User: A phenylalanine juts from a helix in the site I want to cover, on a type II toxin-antitoxin system death-on-curing family toxin from Flavonifractor.

Target: MIWVTAEDVVAIHSRIIQVSGGIDGLRDRAGLEAAIAAPLQSFGGEDLFPTDIEKIARIGFGLASNHAFIDGNKRIGDNVQ

Starting minibinder: MSLEEFLLEMAKDPERRDAVLSVMLIMHIQPREQLIKVFEAQLKMAKEAAKDPEKKEDAEIMIYVFNQSIKFLKEENQ

This is the structural model for those sequences.
Amino acid sequence: MIWVTAEDVVAIHSRIIQVSGGIDGLRDRAGLEAAIAAPLQSFGGEDLFPTDIEKIARIGFGLASNHAFIDGNKRIGDNVQ
Amino acid sequence: MSLEEFLLEMAKDPERRDAVLSVMLIMHIQPREQLIKVFEAQLKMAKEAAKDPEKKEDAEIMIYVFNQSIKFLKEENQ
């Protein structure tokens, strides 16, 4: 299974911004890295997400919920003055 | 119109962009025949997240985008 890099995700986000408009930029690299790493985590020697489908679904869910990019979600505004 | 073009149209709404990013990444790394299975797993996670009031608004956006992607794929194959 091929696994993604942060740079892959940033490139896809930039393509979205080029078409949709908005501000290109990564606000929270740690949040992005956590979303990429979360599906690979294990506990007690056991993968938390043992199948490819679960791993891939988890990274997608994490990207949609971690809000690592400047332009993507209004919840970012809750923390901005 | 392709699924990518459909997604980029949804991404004109800034609230949907992170969910669109998720779908486009999955399209990058999965063969097309697996996409619906992955999107259904994402929906399950989003529906669980919707039970938390702090996450519900984001979760409903995810549910919308993932459902629209599944619907598109099913219609494309018809």

How do they meet?

Advisor: That residue is target F61, covered by binder helices 3 and 4. Binder helix 2 crosses a hydrophobic surface including target V9, I12 and L63. All structures and outcomes here are computed predictions, so real binding may differ.

User: What does V20→I/Q42→F do?

Advisor: Binder V20, in helix 2, touches target I16, and Q42, in helix 3, touches target A57. The pair is predicted to improve binding and becomes the working design. I20 only grazes target I16, while F42 lies against target G60 and F61. Glycine plausibly leaves room for the ring, though neither edit is isolated.

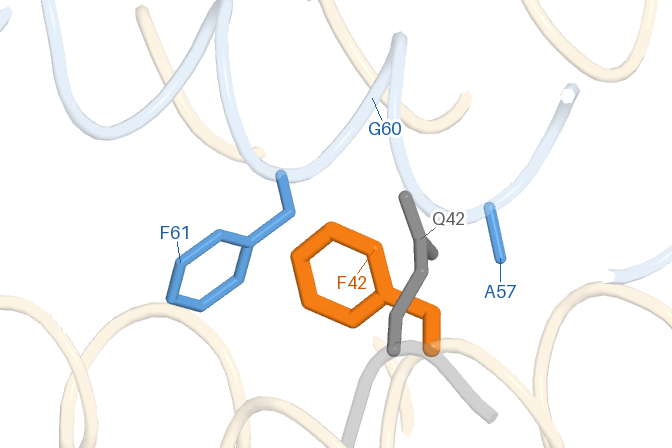
Q42→F near target A57, G60 and F61, with the old side chain gray, the new one orange and target residues blue. The close-ups each come from a single predicted structure, whose polar contacts are dashed; the text goes by what most predictions agree on, which may be fewer bonds.

User: And L8→F/D18→N?

Advisor: L8, in helix 1, contacts target I16 and V19, while D18, in helix 2, shares a backbone hydrogen bond with target G72. Predicted affinity holds level, so the working design stays. F8 keeps the same partners, and N18 bonds to target H67 and the L63 and A64 backbone, perhaps an even trade.

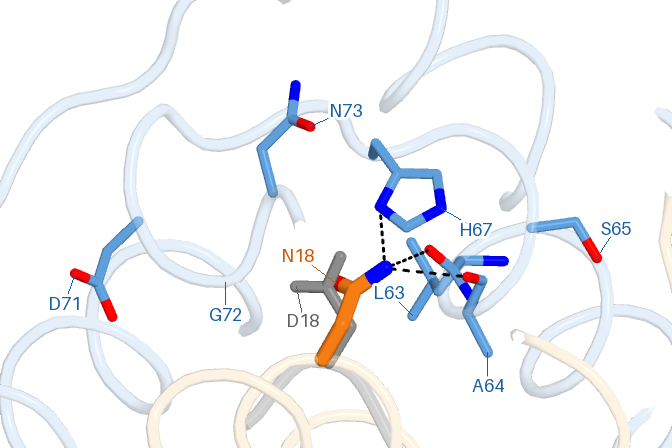
D18→N near target L63, A64, H67 and G72.

User: What about L21→E/A49→F?

Advisor: L21, in helix 2, nestles among target V9, I12, H13, I16 and F69; A49, in helix 3, meets target F61. Predicted affinity falls sharply. F49 keeps its partner, but E21 retains only target H13 and I16. Burying a charge in this greasy patch is the likely cost.

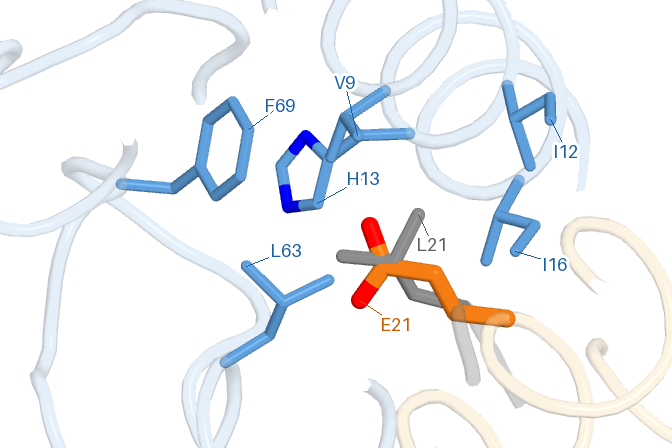
L21→E among target V9, I12, H13, I16 and F69.

User: How does E4→D/F42→S fare?

Advisor: E4, in helix 1, forms a salt bridge with target R15, and F42 covers target G60 and F61. This variant comes out behind in the prediction. D4 has no lasting contact, and S42 turns to the backbone of target A57. Both shorter side chains give up interactions, so either may contribute.

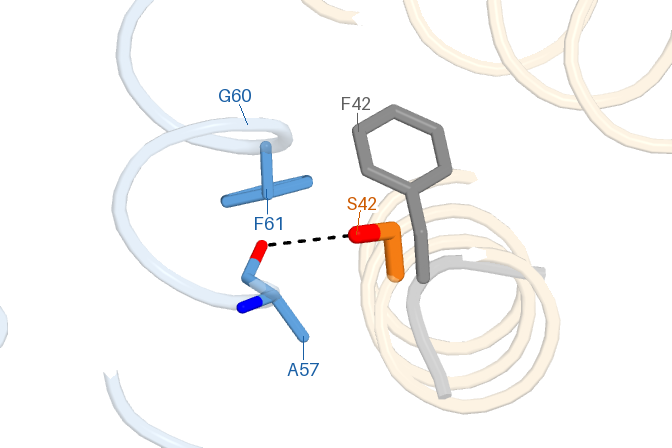
F42→S beside target A57, G60 and F61.

User: What happens with L8→F/I20→M?

Advisor: L8 rests on target I16 and V19, and I20 skims target I16. The edits are predicted to impair binding. M20 now presses on target I16, while F8 keeps only target V19. Since F8 appears in an earlier neutral variant, the two larger residues may be competing for space.

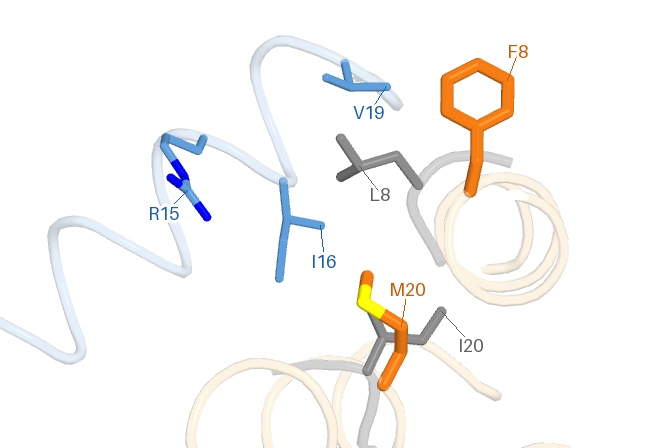
L8→F/I20→M near target R15, I16 and V19.

User: And R17→D/D58→T?

Advisor: R17, in helix 2, pairs with target D71, hydrogen-bonds to target S20 and touches target I16 and G72. D58, in helix 4, bonds to target H67. Predicted affinity falls. D17 loses the salt bridge and T58 loses the histidine bond, and either loss could account for it.

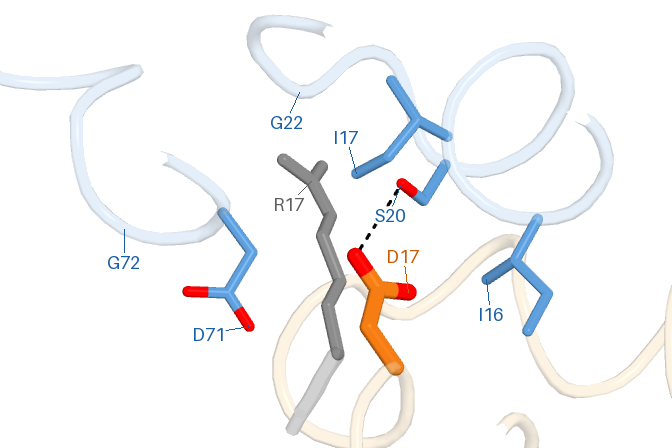
R17→D near target I16, S20, D71 and G72.

User: What comes of K37→M/A49→P?

Advisor: Both sit in helix 3, touching target I53 and F61 respectively. The prediction is essentially unchanged, and neither edit is kept. Each new residue retains the old partner, suggesting some tolerance here, even for proline, which usually strains helices.

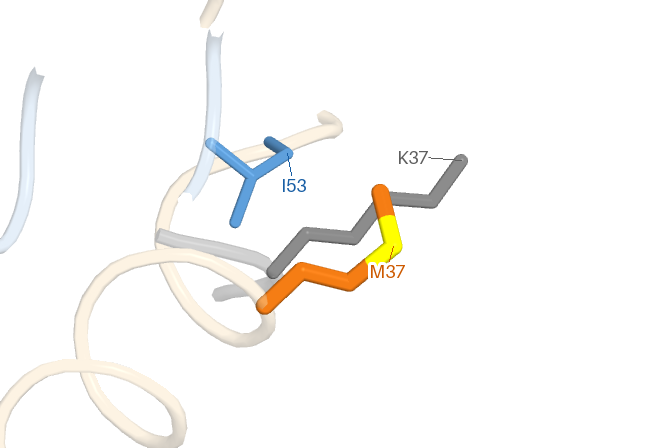
K37→M beside target I53.

User: How about D18→L/H28→Y?

Advisor: These helix 2 residues contact target G72 and I12 respectively. The variant comes out far behind in the prediction. L18 touches target A64, Y28 reaches target V4 and D8, and binder L21 loses target H13 and F69. Leucine may suit the polar loop poorly, or tyrosine's bulk may unseat the helix.

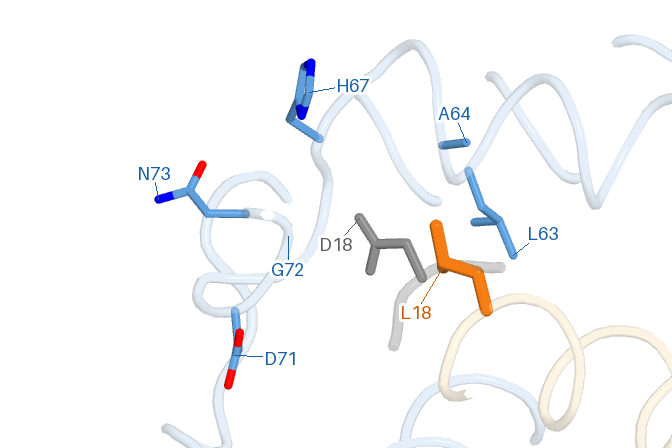
D18→L near target A64, H67, D71 and G72.

User: What does R17→E/D58→K do?

Advisor: R17 has its salt bridge to target D71, and D58 its bond to target H67. Reversing both charges is predicted to impair binding. E17 keeps the bond to target S20 but sits near the negative target D71, while K58 switches to the backbone of target A64. Repulsion probably contributes.

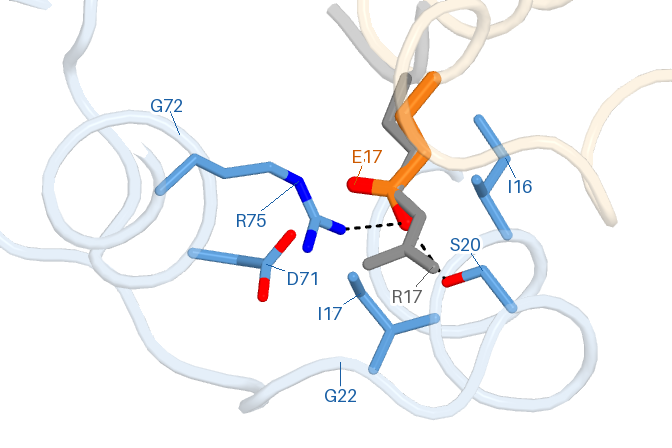
R17→E near target I16, S20 and D71.

User: And L8→F/I29→Q?

Advisor: L8 touches target I16 and V19; I29, at the end of helix 2, touches target I56. Predicted affinity rises, making this the working design. F8 adds target R15, and Q29 adds target W3 and V4, hydrogen-bonding to the W3 backbone. Earlier variants with F8 show no gain, so that bond is the likelier cause, though unproven.

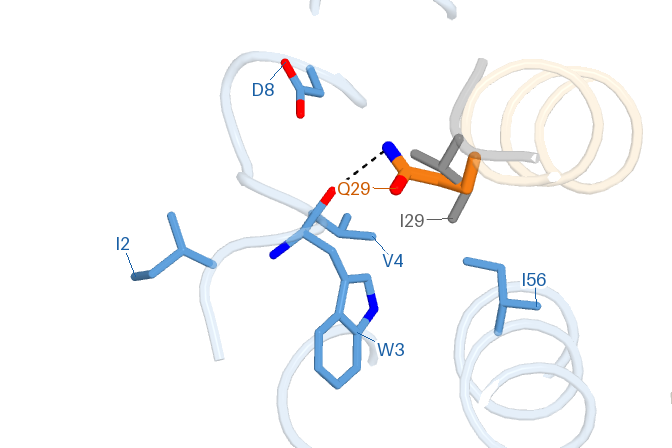
I29→Q near target W3, V4 and I56.

User: What about L25→Y/A41→G?

Advisor: L25, in helix 2, fits among target V4, V9, I12, I56 and L63, while A41, in helix 3, brushes target I53 and A57. Predicted affinity falls steeply. Y25 trades target V9, I12 and I56 for I59 and G60, and G41 makes no stable contact. Tyrosine may be too large and polar, and glycine may loosen its helix.

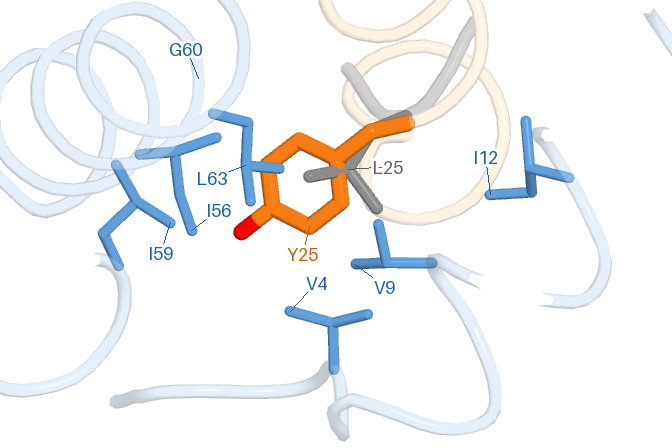
L25→Y among target V4, V9, I12, I59 and L63.

User: How does F8→Y/V38→L fare?

Advisor: F8 lies on target R15, I16 and V19; V38, in helix 3, on target I53, I56 and A57. The pair is predicted to impair binding severely. Y8 keeps its partners, but L38 loses target A57, and the binder's E4 salt bridge and D18 bond to target H67 disappear. Either larger residue might disturb the fit.

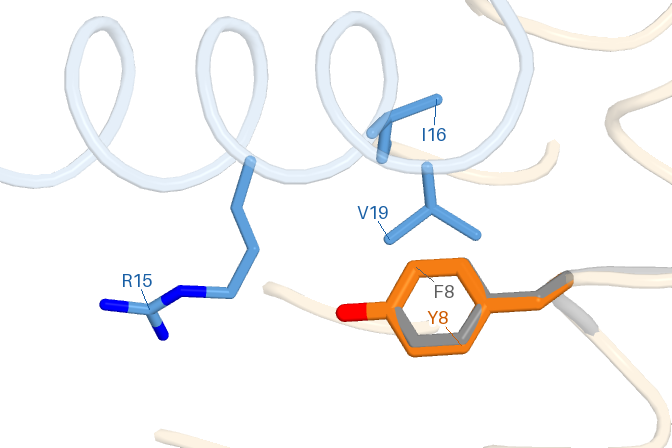
F8→Y beside target R15, I16 and V19.

User: And F8→Y/K37→R?

Advisor: F8 starts with those same partners, and K37 touches target I53. Predicted binding is about the same, so the working design stands. Y8 contacts target I16 and V19, and R37 stays on target I53. Tyrosine seems tolerated, which points to V38→L as the previous variant's problem.

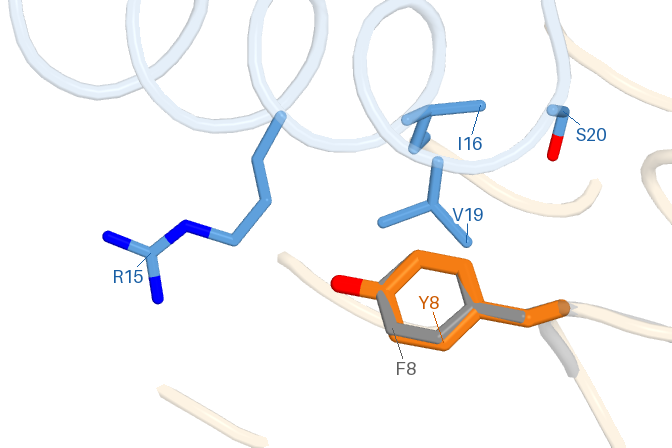
F8→Y near target R15, I16, V19 and S20.

User: What happens with R17→H/M45→I?

Advisor: R17 engages target I16, S20, G21 and D71; M45, in helix 3, covers target A57, R58 and F61. This variant comes out ahead in the prediction and becomes the working design. H17 hydrogen-bonds to target S20 and D71, so a salt bridge appears unnecessary. I45 keeps the same partners, perhaps fitting more rigidly, but the credit cannot be divided.

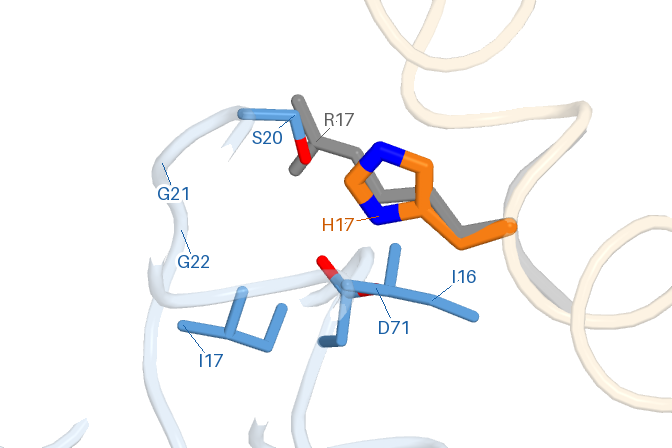
R17→H near target I16, S20, G21 and D71.

User: What comes of H17→R/M62→K?

Advisor: H17 bonds to target S20 and D71, while M62, in helix 4, rests against target F61, A64 and S65. There is a large fall in predicted affinity. The binder shifts position, R17 regains its salt bridge, and K62 finds no lasting partner. Arginine serves in earlier working designs, so losing methionine's hydrophobic contact probably matters more.

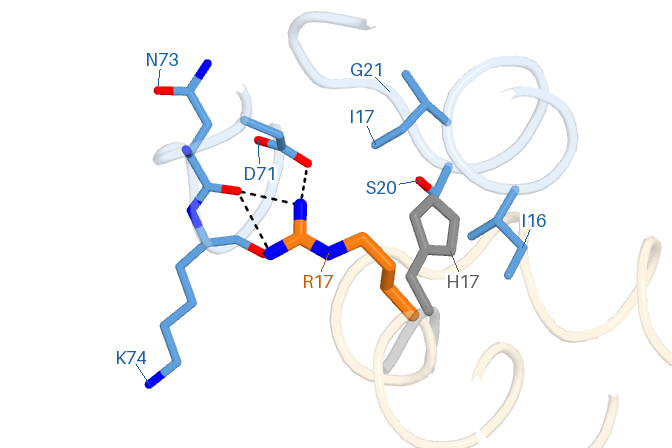
H17→R near target I16, S20 and D71, with the old binder overlaid on the new pose.

User: How about Q30→A/I45→M?

Advisor: Q30, in the loop after helix 2, touches target I56, and I45 touches target A57, R58 and F61. The variant comes out behind in the prediction. A30 hardly reaches its partner, whereas M45 keeps all three. Lost loop packing or methionine's flexibility could be responsible.

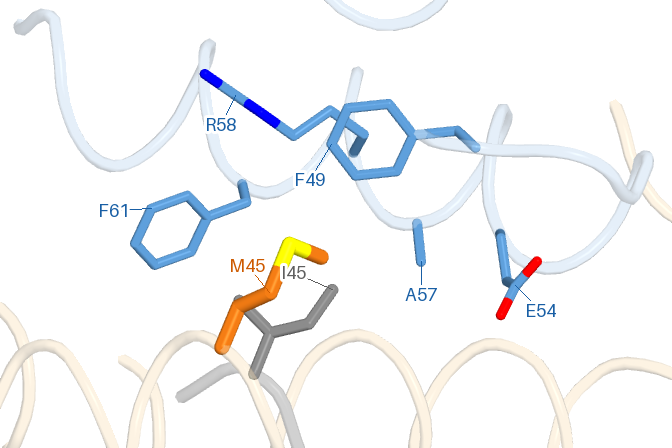
I45→M near target F49, A57, R58 and F61.

User: And Q29→L/I45→M?

Advisor: Q29 bonds to the backbone of target W3 and touches target V4 and I56; I45 sits as before. These edits are predicted to impair binding. L29 keeps the packing but cannot make the bond, and M45 keeps the same partners. The missing bond may matter, though two setbacks sharing I45→M also hint at a preference for isoleucine.

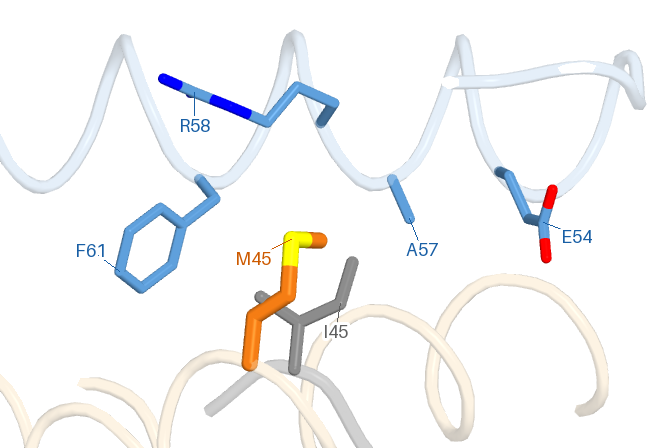
I45→M beside target E54, A57, R58 and F61.

User: Which design is best overall?

Advisor: The working design carrying L8→F/R17→H/V20→I/I29→Q/Q42→F/M45→I comes out far ahead of the start in the prediction, with a confidently modelled interface.

Its sequence: MSLEEFLFEMAKDPERHDAILSVMLIMHQQPREQLIKVFEAFLKIAKEAAKDPEKKEDAEIMIYVFNQSIKFLKEENQ

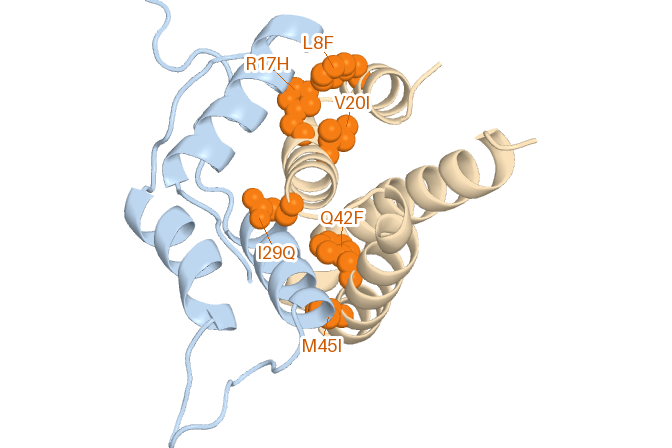
The whole final complex, with the target pale blue, the binder pale orange and side chains that differ from the start as orange spheres.

User: What does this target want from a binder?

Advisor: With the caution that edits come in pairs, the predictions favor a closely fitted hydrophobic core. Binder L21 and L25 fill the patch around target V9 and I12, and compact V38 meets target I56 and A57. An aromatic ring at binder position 42 covers target G60, while nonpolar I45 and M62 flank target F61.

At the edges, they favor hydrogen bonds: H17 to target S20 and D71, Q29 to the target W3 backbone, and small polar residues at 18 and 58 to target H67. Binder positions 8 and 37 seem more forgiving.

They disfavor charges at binder positions 21 and 62, acids at 17, and probably extra bulk at 25 and 38.